The starting design is an 87-residue minibinder with both strands and helices, and the modelling finds no convincing way to seat it on its target, ribosomal large subunit pseudouridine synthase C from Planctomycetota. All the structures and outcomes here come from computation, and none has been measured.

Target sequence: MTSSPLEILYEDNHLLVINKPSGLATMGAESGDSLHSVASEYLRTRYNKPGRAFLGVVSRLDAMTSGVIVMAKTSKAASRLTPQFAPPIDPWAMPKKKSKPIARASKIYLAVVEGCLPEYQSTEAKVNEFNGFVYKDDAAKRMRVCHPQKENAKNAVLRYTILKTRDDATLLAVQLMTGRKHQIRVQFADRGFPIWADRKYGGRNSLEAGIALHSWQLSLMHPTKGERMTWQTSPPKAWRSFGKLVMPQHELKAVIPSRFEITT

Starting binder: MLSDDDREAERGRITLRWRRDPRDPGMFIYTLILGDDPDDDDASRFYFSFPEPEGDREFRELLEEFFDIAYGLDDDPLDFIDEFFSQ

Structure prediction before any mutation:
Amino acid sequence: MTSSPLEILYEDNHLLVINKPSGLATMGAESGDSLHSVASEYLRTRYNKPGRAFLGVVSRLDAMTSGVIVMAKTSKAASRLTPQFAPPIDPWAMPKKKSKPIARASKIYLAVVEGCLPEYQSTEAKVNEFNGFVYKDDAAKRMRVCHPQKENAKNAVLRYTILKTRDDATLLAVQLMTGRKHQIRVQFADRGFPIWADRKYGGRNSLEAGIALHSWQLSLMHPTKGERMTWQTSPPKAWRSFGKLVMPQHELKAVIPSRFEITT
Amino acid sequence: MLSDDDREAERGRITLRWRRDPRDPGMFIYTLILGDDPDDDDASRFYFSFPEPEGDREFRELLEEFFDIAYGLDDDPLDFIDEFFSQ
């Protein structure tokens, strides 16, 4: 169940962009509501849709992760958004009819990890990269970092920058280059710096709600307007307990995008 | 209408599963799964909700639309930009 109203960041005929609260699964909650069910009810009620109703979830956030997520309100939007979030299409299932590259969605997360992450890996631009492999450990019901030759290993790449450090915690901005299950959580935990309050991956501290992982910015090509759009959300209120470690939104907006701007 | 026996369809490396939404019996939830092993929790998954199709023809049309979404056969992002500027 959810009784919380949706915090809608942007809506038009094709898109519904929401600030997801921690603790609400994107899809498939066994009991109670999911973001999908709440958003579906919002659309049915607000627009009195008597015929076919469409709501597509083209990416997901972990239940305990908060922040920006997009939903498609039309099949046209879903068809144009899906490639932006998906891996490259299977080449033998898609004849070469496309003349130009597919635009990609860009996602930047904020994370607070437990511990003081060392700066010695910073470049002059202060952007670091994890480039490794992960697999699902079925027996332990969790993801793990592994050697590339491990059975069912999948490449997992992220970039990150250290924003601010405290003796017991580090604020990071993280850009995903791949989207593996629990990727940010498992890759930082493997290096000894689990996401704050993420007990599944070894976090030892507490947080009022969720884990300290937040989808801070989503950028994508609008499915019908021919323009790239960007949405950002402030760190959740539960993060107030971090005090000065978590910079105010206006400082985050000033620092983060320039660190991750195109480097190709 | 759909029978309980029609809960999965495949096309190449894409699997589509569907089930009735327990909170809204007039709605189906469809899961589009990319990859050779649809039970792999790491497989990319996309979710769509849609009213129960009125008959077999509408259902087959809906399946084709979902597979087209998965393969991107319907649109190219650059073609979509061109369409936008021509409207």
């Amino acid at each position: 169940m959810t009784s919380s109203p949706l915090e809608i960041l942007y809506e038009d005929n094709h898109l519904l962009v929401i600030n997801k609260p921690s603790g609400l699964a994107t899809m498939g909650a066994e009991s109670g509501d999911s973001l999908h069910s709440v958003a579906s009810e919002y659309l049915r009620t607000r627009y009195n849709k008597p015929g076919r109703a469409f709501l597509g979830v083209v990416s997901r956030l972990d239940a305990m992760t908060s922040g920006v997520i997009v939903m498609a309100k039309t099949s046209k939007a879903a068809s144009r958004l899906t490639p932006q979030f998906a891996p490259p299409i299977d080449p033998w299932a898609m004849p070469k009819k496309k003349s130009k590259p597919i635009a990609r969605a860009s996602k930047i997360y904020l994370a607070v990890v437990e511990g003081c992450l060392p700066e010695y890996q910073s470049t002059e631009a202060k952007v670091n990269e994890f480039n490794g492999f992960v697999y699902k450990d079925d027996a332990a019901k969790r993801m793990r970092v592994c050697h590339p030759q491990k059975e069912n290993a999948k490449n997992a790449v992220l970039r990150y920058t250290i924003l601010k450090t405290r003796d017991d915690a580090t604020l990071l901005a993280v850009q995903l280059m791949t989207g593996r299950k629990h990727q940010i959580r498992v890759q930082f935990a493997d290096r000894g710096f689990p996401i704050w309050a993420d007990r599944k991956y070894g976090g030892r501290n507490s947080l009022e709600a969720g884990i300290a992982l937040h989808s801070w910015q989503l950028s994508l090509m609008h499915p019908t307007k021919g323009e790239r759009m960007t949405w950002q959300t402030s760190p959740p209120k539960a993060w107030r307990s971090f005090g000065k470690l978590v910079m105010p939104q206006h400082e985050l907006k000033a620092v983060i995008p320039s660190r991750f701007e195109i480097t190709t | 209408m759909l029978s309980d026996d029609d809960r999965e369809a495949e096309r190449g490396r894409i699997t589509l599963r569907w089930r009735r939404d327990p909170r809204d019996p007039g709605m189906f939830i469809y899961t589009l799964i990319l990859g050779d092993d649809p039970d792999d929790d790491d497989a990319s998954r996309f979710y769509f909700s849609f009213p129960e199709p009125e008959g077999d023809r509408e259902f087959r049309e809906l399946l084709e639309e979902f597979f087209d979404i998965a393969y991107g056969l319907d649109d190219d992002p650059l073609d979509f930009i061109d369409e936008f500027f021509s409207q």

Substitutions are always in the binder, and each candidate is compared with the parent sequence, meaning the best design up to that point.

## Candidate 1: L34I+Y71G+E83Y

Swapping in L34I+Y71G+E83Y is predicted to leave a weaker binder. L34 is in strand 3, Y71 in helix 1 and E83 in helix 2. Neither version docks reliably, so there are no contacts to explain the result. Glycine removes the ring at 71 and tends to destabilize helices, but its effect can't be separated from the other two. The starting design remains the parent sequence.

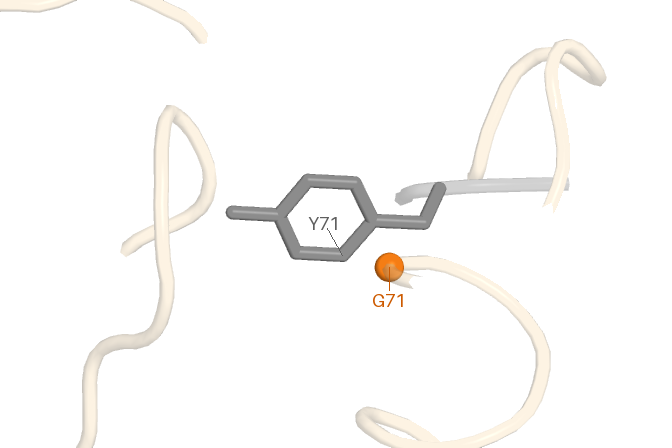
Y71G with the old binder overlaid on the new pose, old side chain gray and new one orange; target residues, blue in close-ups, are too distant to appear. In every panel, a dashed line is a polar contact in that particular model; the text goes by what most predictions agree on, which may be fewer bonds.

## Candidate 2: I69Q

Once I69Q is in the sequence, affinity is expected to be lower. This trades a hydrophobic side chain on helix 1 for a polar amide. Losing nonpolar surface may be the cost, though that is a guess with no dependable placement before or after. I69 stays.

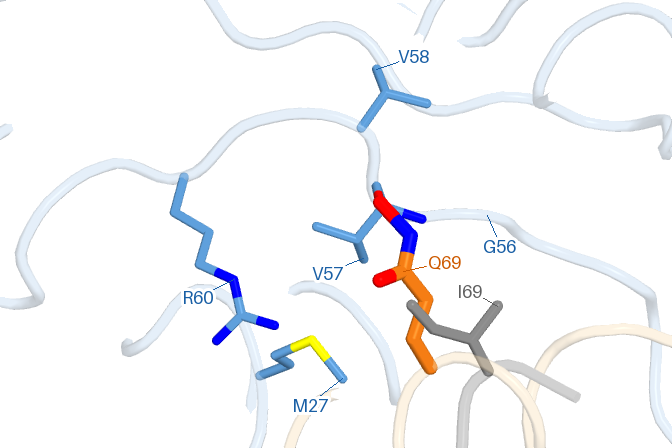
I69Q with the old binder overlaid on the new pose, near target M27, G56, V57, V58 and R60.

## Candidate 3: F50D

The thing to know about F50D is that it strengthens the predicted interaction. The binder now has a defined seat, with D50 on strand 4 lying against target F54. Aspartate is not an obvious partner for an aromatic ring, so that contact hardly explains the gain. F50D goes into the parent sequence.

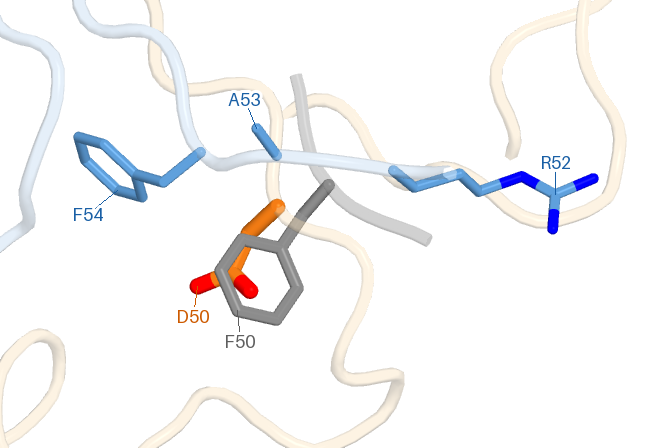
F50D beside target R52, A53 and F54.

## Candidate 4: S44A

The verdict on S44A is reduced binding in the model. S44, on strand 4, rests against target P87, and with alanine the binder's placement becomes uncertain. Only a hydroxyl is removed, which suggests that it helps the local fit or the shape of the strand. Serine is kept.

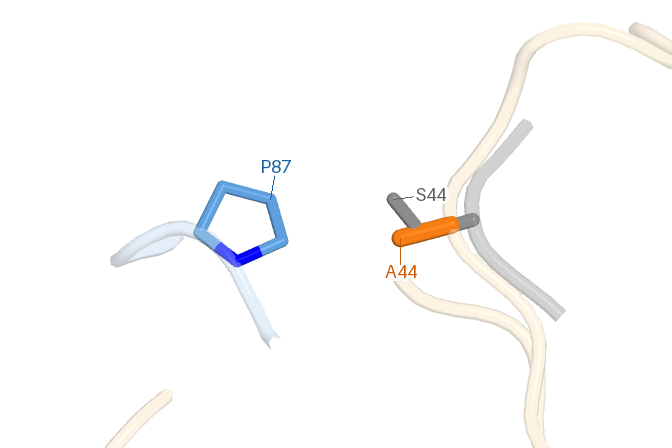
S44A overlaid on the parent's pose, next to target P87.

## Candidate 5: S44A+D50Y+A70S

For S44A+D50Y+A70S, the computed annotation is strongly affinity-reducing. In the parent sequence, S44 meets target P87 and D50 meets target F54, while A70 on helix 1 has no consistent partner. The candidate has no reliable pose. It fares worse than S44A alone, so D50Y, A70S or the combination probably adds to the damage. None is carried forward.

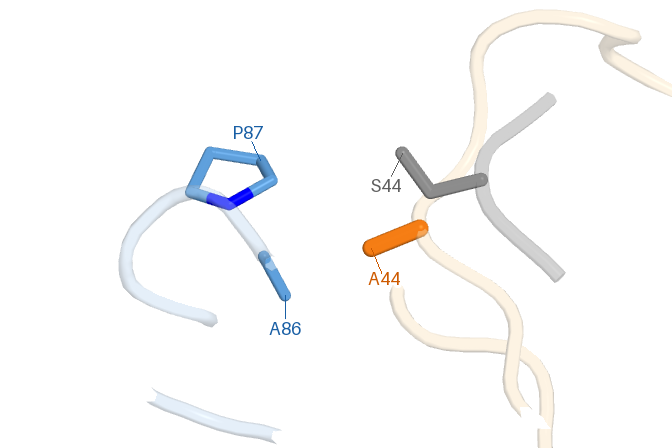
S44A with target A86 and P87.

## Candidate 6: D50Y+A70S+P77L

Swapping in D50Y+A70S+P77L gives a much weaker binder in the prediction. Of these positions, only 50 steadily touches the target beforehand, at its F54; A70 and the helix 2 residue P77 do not. Afterwards the binder can't be placed with confidence. This candidate shares D50Y+A70S with the previous one, which casts suspicion on the pair without singling out either member. The parent sequence is unchanged.

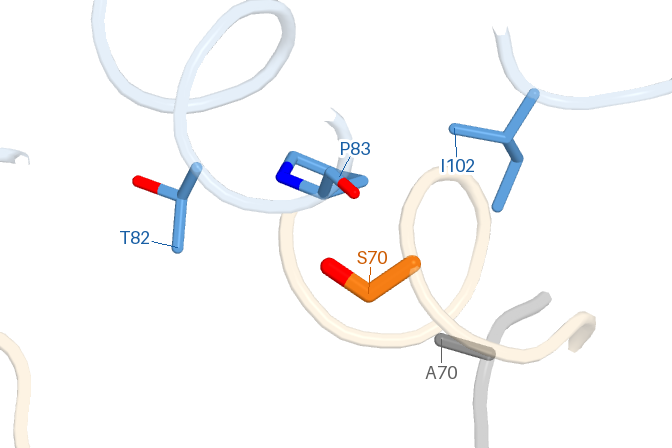
A70S overlaid on the parent's pose, with target T82, P83 and I102.

## Candidate 7: D24S

With D24S in the sequence, predicted affinity is far lower. D24 sits in a binder loop, where it lies against target R52 and forms a salt bridge with it. Serine is shorter and neutral, and with it the defined pose disappears. The likely reading is that this charge pair anchors the loop, and D24 is retained.

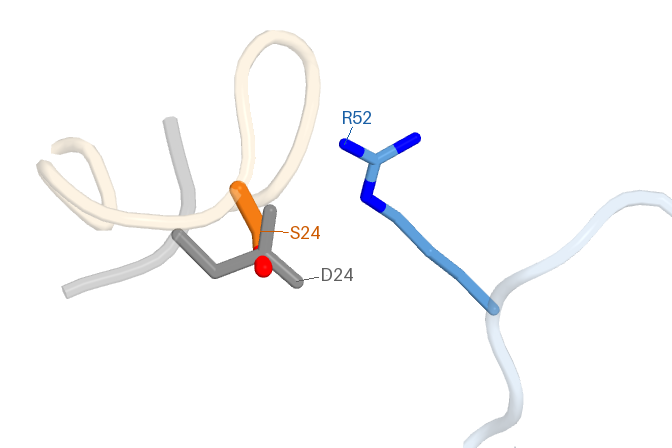
D24S overlaid on the parent's pose, beside target R52.

## Candidate 8: F46Q

What to know about F46Q is that it strengthens the modelled interaction. F46, on strand 4, nestles among target V58, T82, F85 and A86, whereas glutamine only grazes target V57 and T82. Those local contacts don't account for an improvement.

The binder also shifts. Its R11 now meets target W92 and its I14 meets target P91 and W92, while its D41 gives up salt bridges to target K136 and K181. The gain plausibly comes from this new seating more than from the glutamine itself. The parent sequence now carries F46Q+F50D.

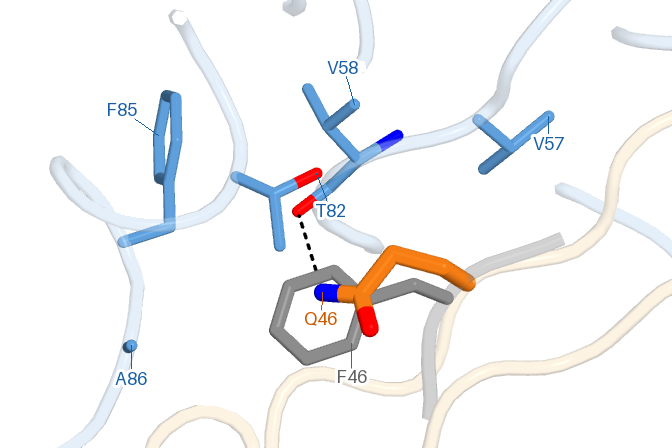
F46Q among target V57, V58, T82, F85 and A86.

## Candidate 9: D42M

The computed verdict on D42M is sharply reduced binding. D42, in a binder loop, sits against target G179 and hydrogen bonds to its backbone, including through its own main chain. With methionine, no trustworthy pose remains. Methionine has the same backbone groups, so I would infer that the short, polar side chain helps hold this loop in a shape that fits. D42 stays.

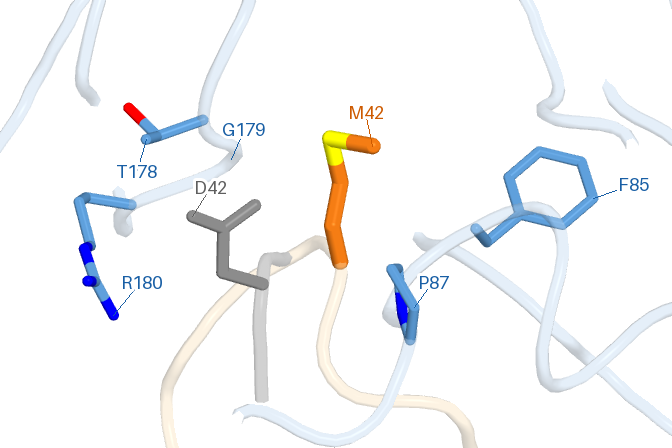
D42M with target F85, P87, T178, G179 and R180.

## Candidate 10: P77L

P77L is annotated as affinity-enhancing in the prediction. Proline and leucine both lean on target W92 from helix 2. Elsewhere, binder I69 picks up target I102, while binder F67 and Y71 come away from target W92. Leucine may suit the helix better and let the nonpolar surfaces resettle.

P77L joins the parent sequence. It was also part of candidate 6, a reminder that a losing combination can contain a substitution that helps in another setting.

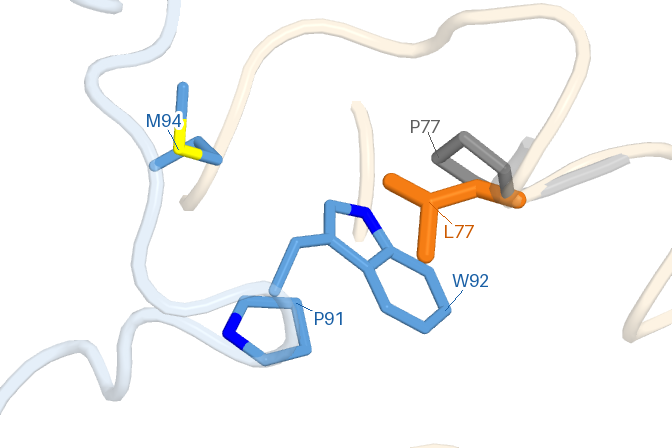
P77L near target P91, W92 and M94.

## Candidate 11: L32V+D74E+D76T

Swapping in L32V+D74E+D76T is expected to leave a far weaker binder. Beforehand, L32 on strand 3 just brushes target T82, D76 on helix 2 just brushes target W92, and loop residue D74 has no stable contact. Such light contacts don't explain why the candidate loses its defined placement. A disturbance of the binder's own fold is possible, but no single substitution can be blamed. All three are dropped.

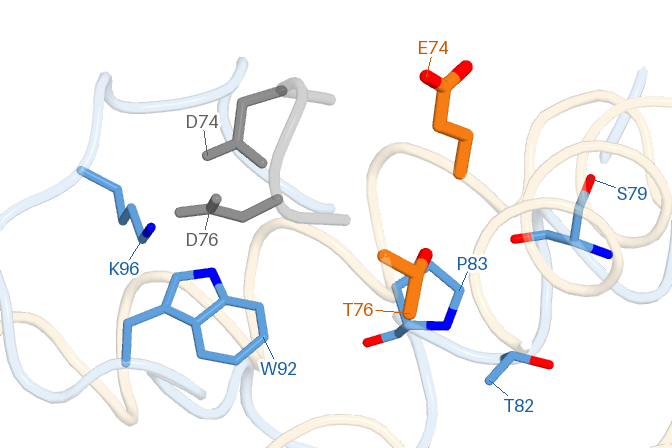
D76T and D74E overlaid on the parent's pose, with target S79, T82, P83, W92 and K96.

## Candidate 12: Q46F+D50Y+P53E

Once Q46F+D50Y+P53E is in the sequence, computed affinity is much higher. In the parent sequence, Q46 touches target M27 and pairs with the backbone of target V57. The restored phenylalanine returns to the largely nonpolar patch of target V58, T82, F85 and A86. At 50, aspartate's hydrogen bond to the backbone of target R52 gives way to a tyrosine that lies against target F54 and S75 and hydrogen bonds to that serine. Binder position 53, in helix 1, makes no lasting contact as either residue.

The pose moves again. Binder R13 reaches target A93, binder R23 bonds to the backbone of target E30, and binder D41 regains its salt bridge with target K136. Binder D39 and D40 lose their bridges to target K136 and R180, respectively.

The two rings are an attractive explanation, but the three substitutions share the credit, and all enter the parent sequence. Background seems to matter: removing F46 helped earlier, and Y50 appeared in two poor candidates, both containing A70S.

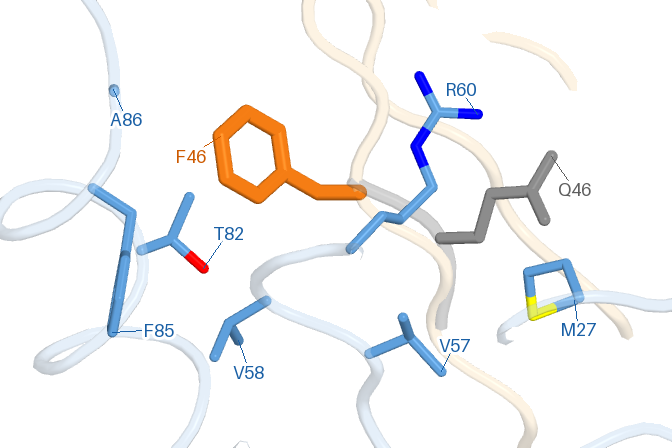
Q46F among target M27, V57, V58, R60, T82, F85 and A86.

## Candidate 13: R23E

The thing about R23E is that it leaves the predicted interaction about where it was. R23, in a binder loop, hydrogen bonds to the backbone of target E30 and G32, while glutamate only skims target E30. Since even a charge reversal is tolerated, those bonds probably contribute little. The parent sequence keeps R23.

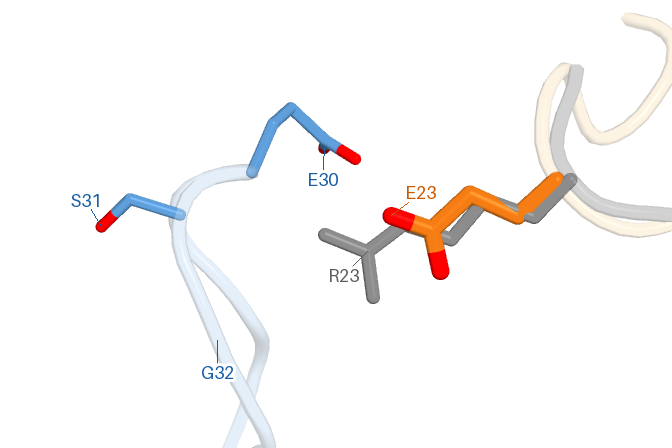
R23E beside target E30, S31 and G32.

## Candidate 14: R45K

The verdict on R45K is essentially unchanged binding in the model. R45, on strand 4, presses against target R60, putting two positive charges close together. Lysine hardly reaches that arginine, and binder Y71 loses contact with target I89. Less repulsion may be offsetting less packing. The substitution is not adopted.

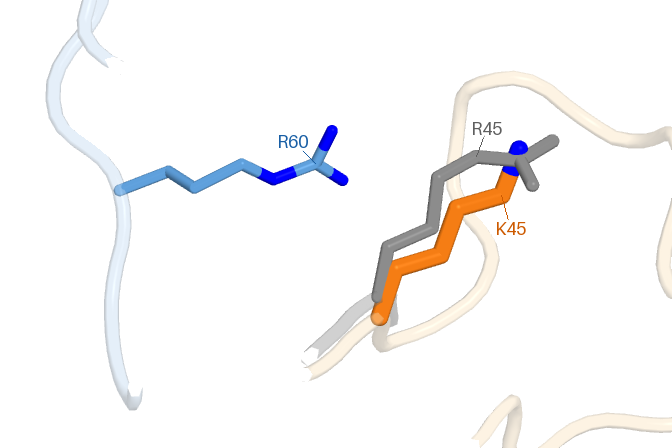
R45K next to target R60.

## Candidate 15: F48Y

The predicted annotation for F48Y is roughly affinity-neutral. Either ring on strand 4 sits against target F54 and A78, and tyrosine adds a hydrogen bond to target T82. Binder D74 gains a salt bridge with target K97, while binder Y71 leaves target I89. The new bond may only repay the cost of taking the hydroxyl out of water. F48 stays.

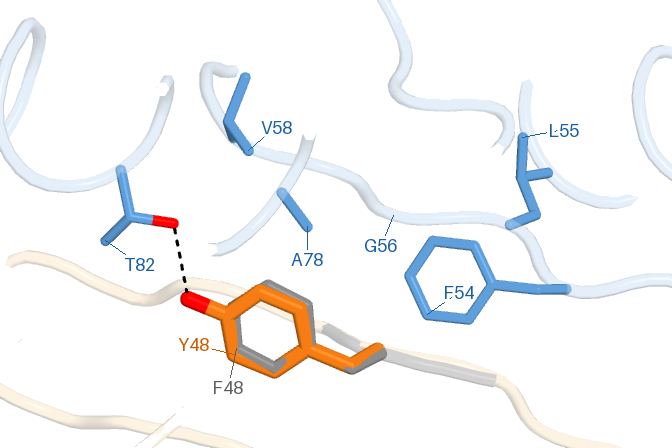
F48Y with target F54, L55, G56, V58, A78 and T82.

## The resulting design and what the target wants

The best design is candidate 12, which is predicted to bind far better than the start and has a confidently modelled interface. Its net changes are F50Y+P53E+P77L.

Final binder: MLSDDDREAERGRITLRWRRDPRDPGMFIYTLILGDDPDDDDASRFYFSYPEEEGDREFRELLEEFFDIAYGLDDDLLDFIDEFFSQ

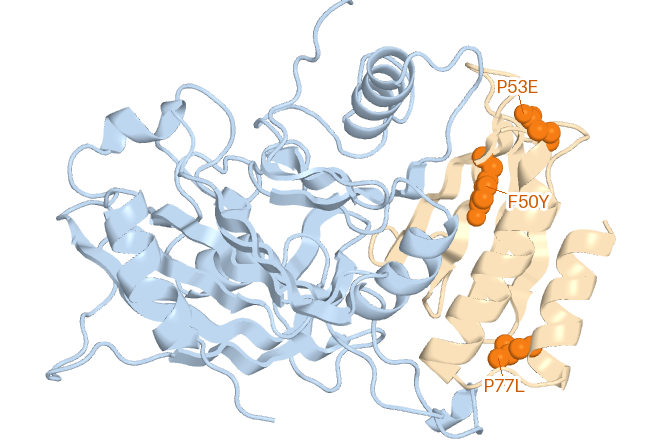
The whole final complex, with the target pale blue, the binder pale orange and the side chains that differ from the start as orange spheres.

The predictions favor an interface built around binder strand 4. Its Y47 and S49 pair backbone to backbone with target V57 and L55. Aromatic side chains suit the positions in between and alongside: F46 against target V58, T82, F85 and A86, phenylalanine or tyrosine at 48 against target F54 and A78, and Y50 against target F54 and S75. The support for F46 and Y50 comes from their combination with E53, so treat them as a set.

On the helices, the favored contacts are mostly hydrophobic. Binder L62, F66 and I69 cover the target stretch from A78 to A86, and binder Y71 and L77 meet target M94. Acidic residues suit the target's basic surroundings, with binder D24 at target R52, D41 at target K136 and K181, D42 at target R180 and K181, E65 at target R80, and D74 at target K96. Of these acids, D24 and D42 are backed by single substitutions.

The predictions argue most strongly against serine at binder position 24 and methionine at 42, and also against alanine at 44 and glutamine at 69. A70S and L32V+D74E+D76T deserve caution, though they were only tested in groups. Binder positions 23 and 45 look more forgiving, and an extra hydrogen bond, as at 48, does not by itself promise better predicted binding.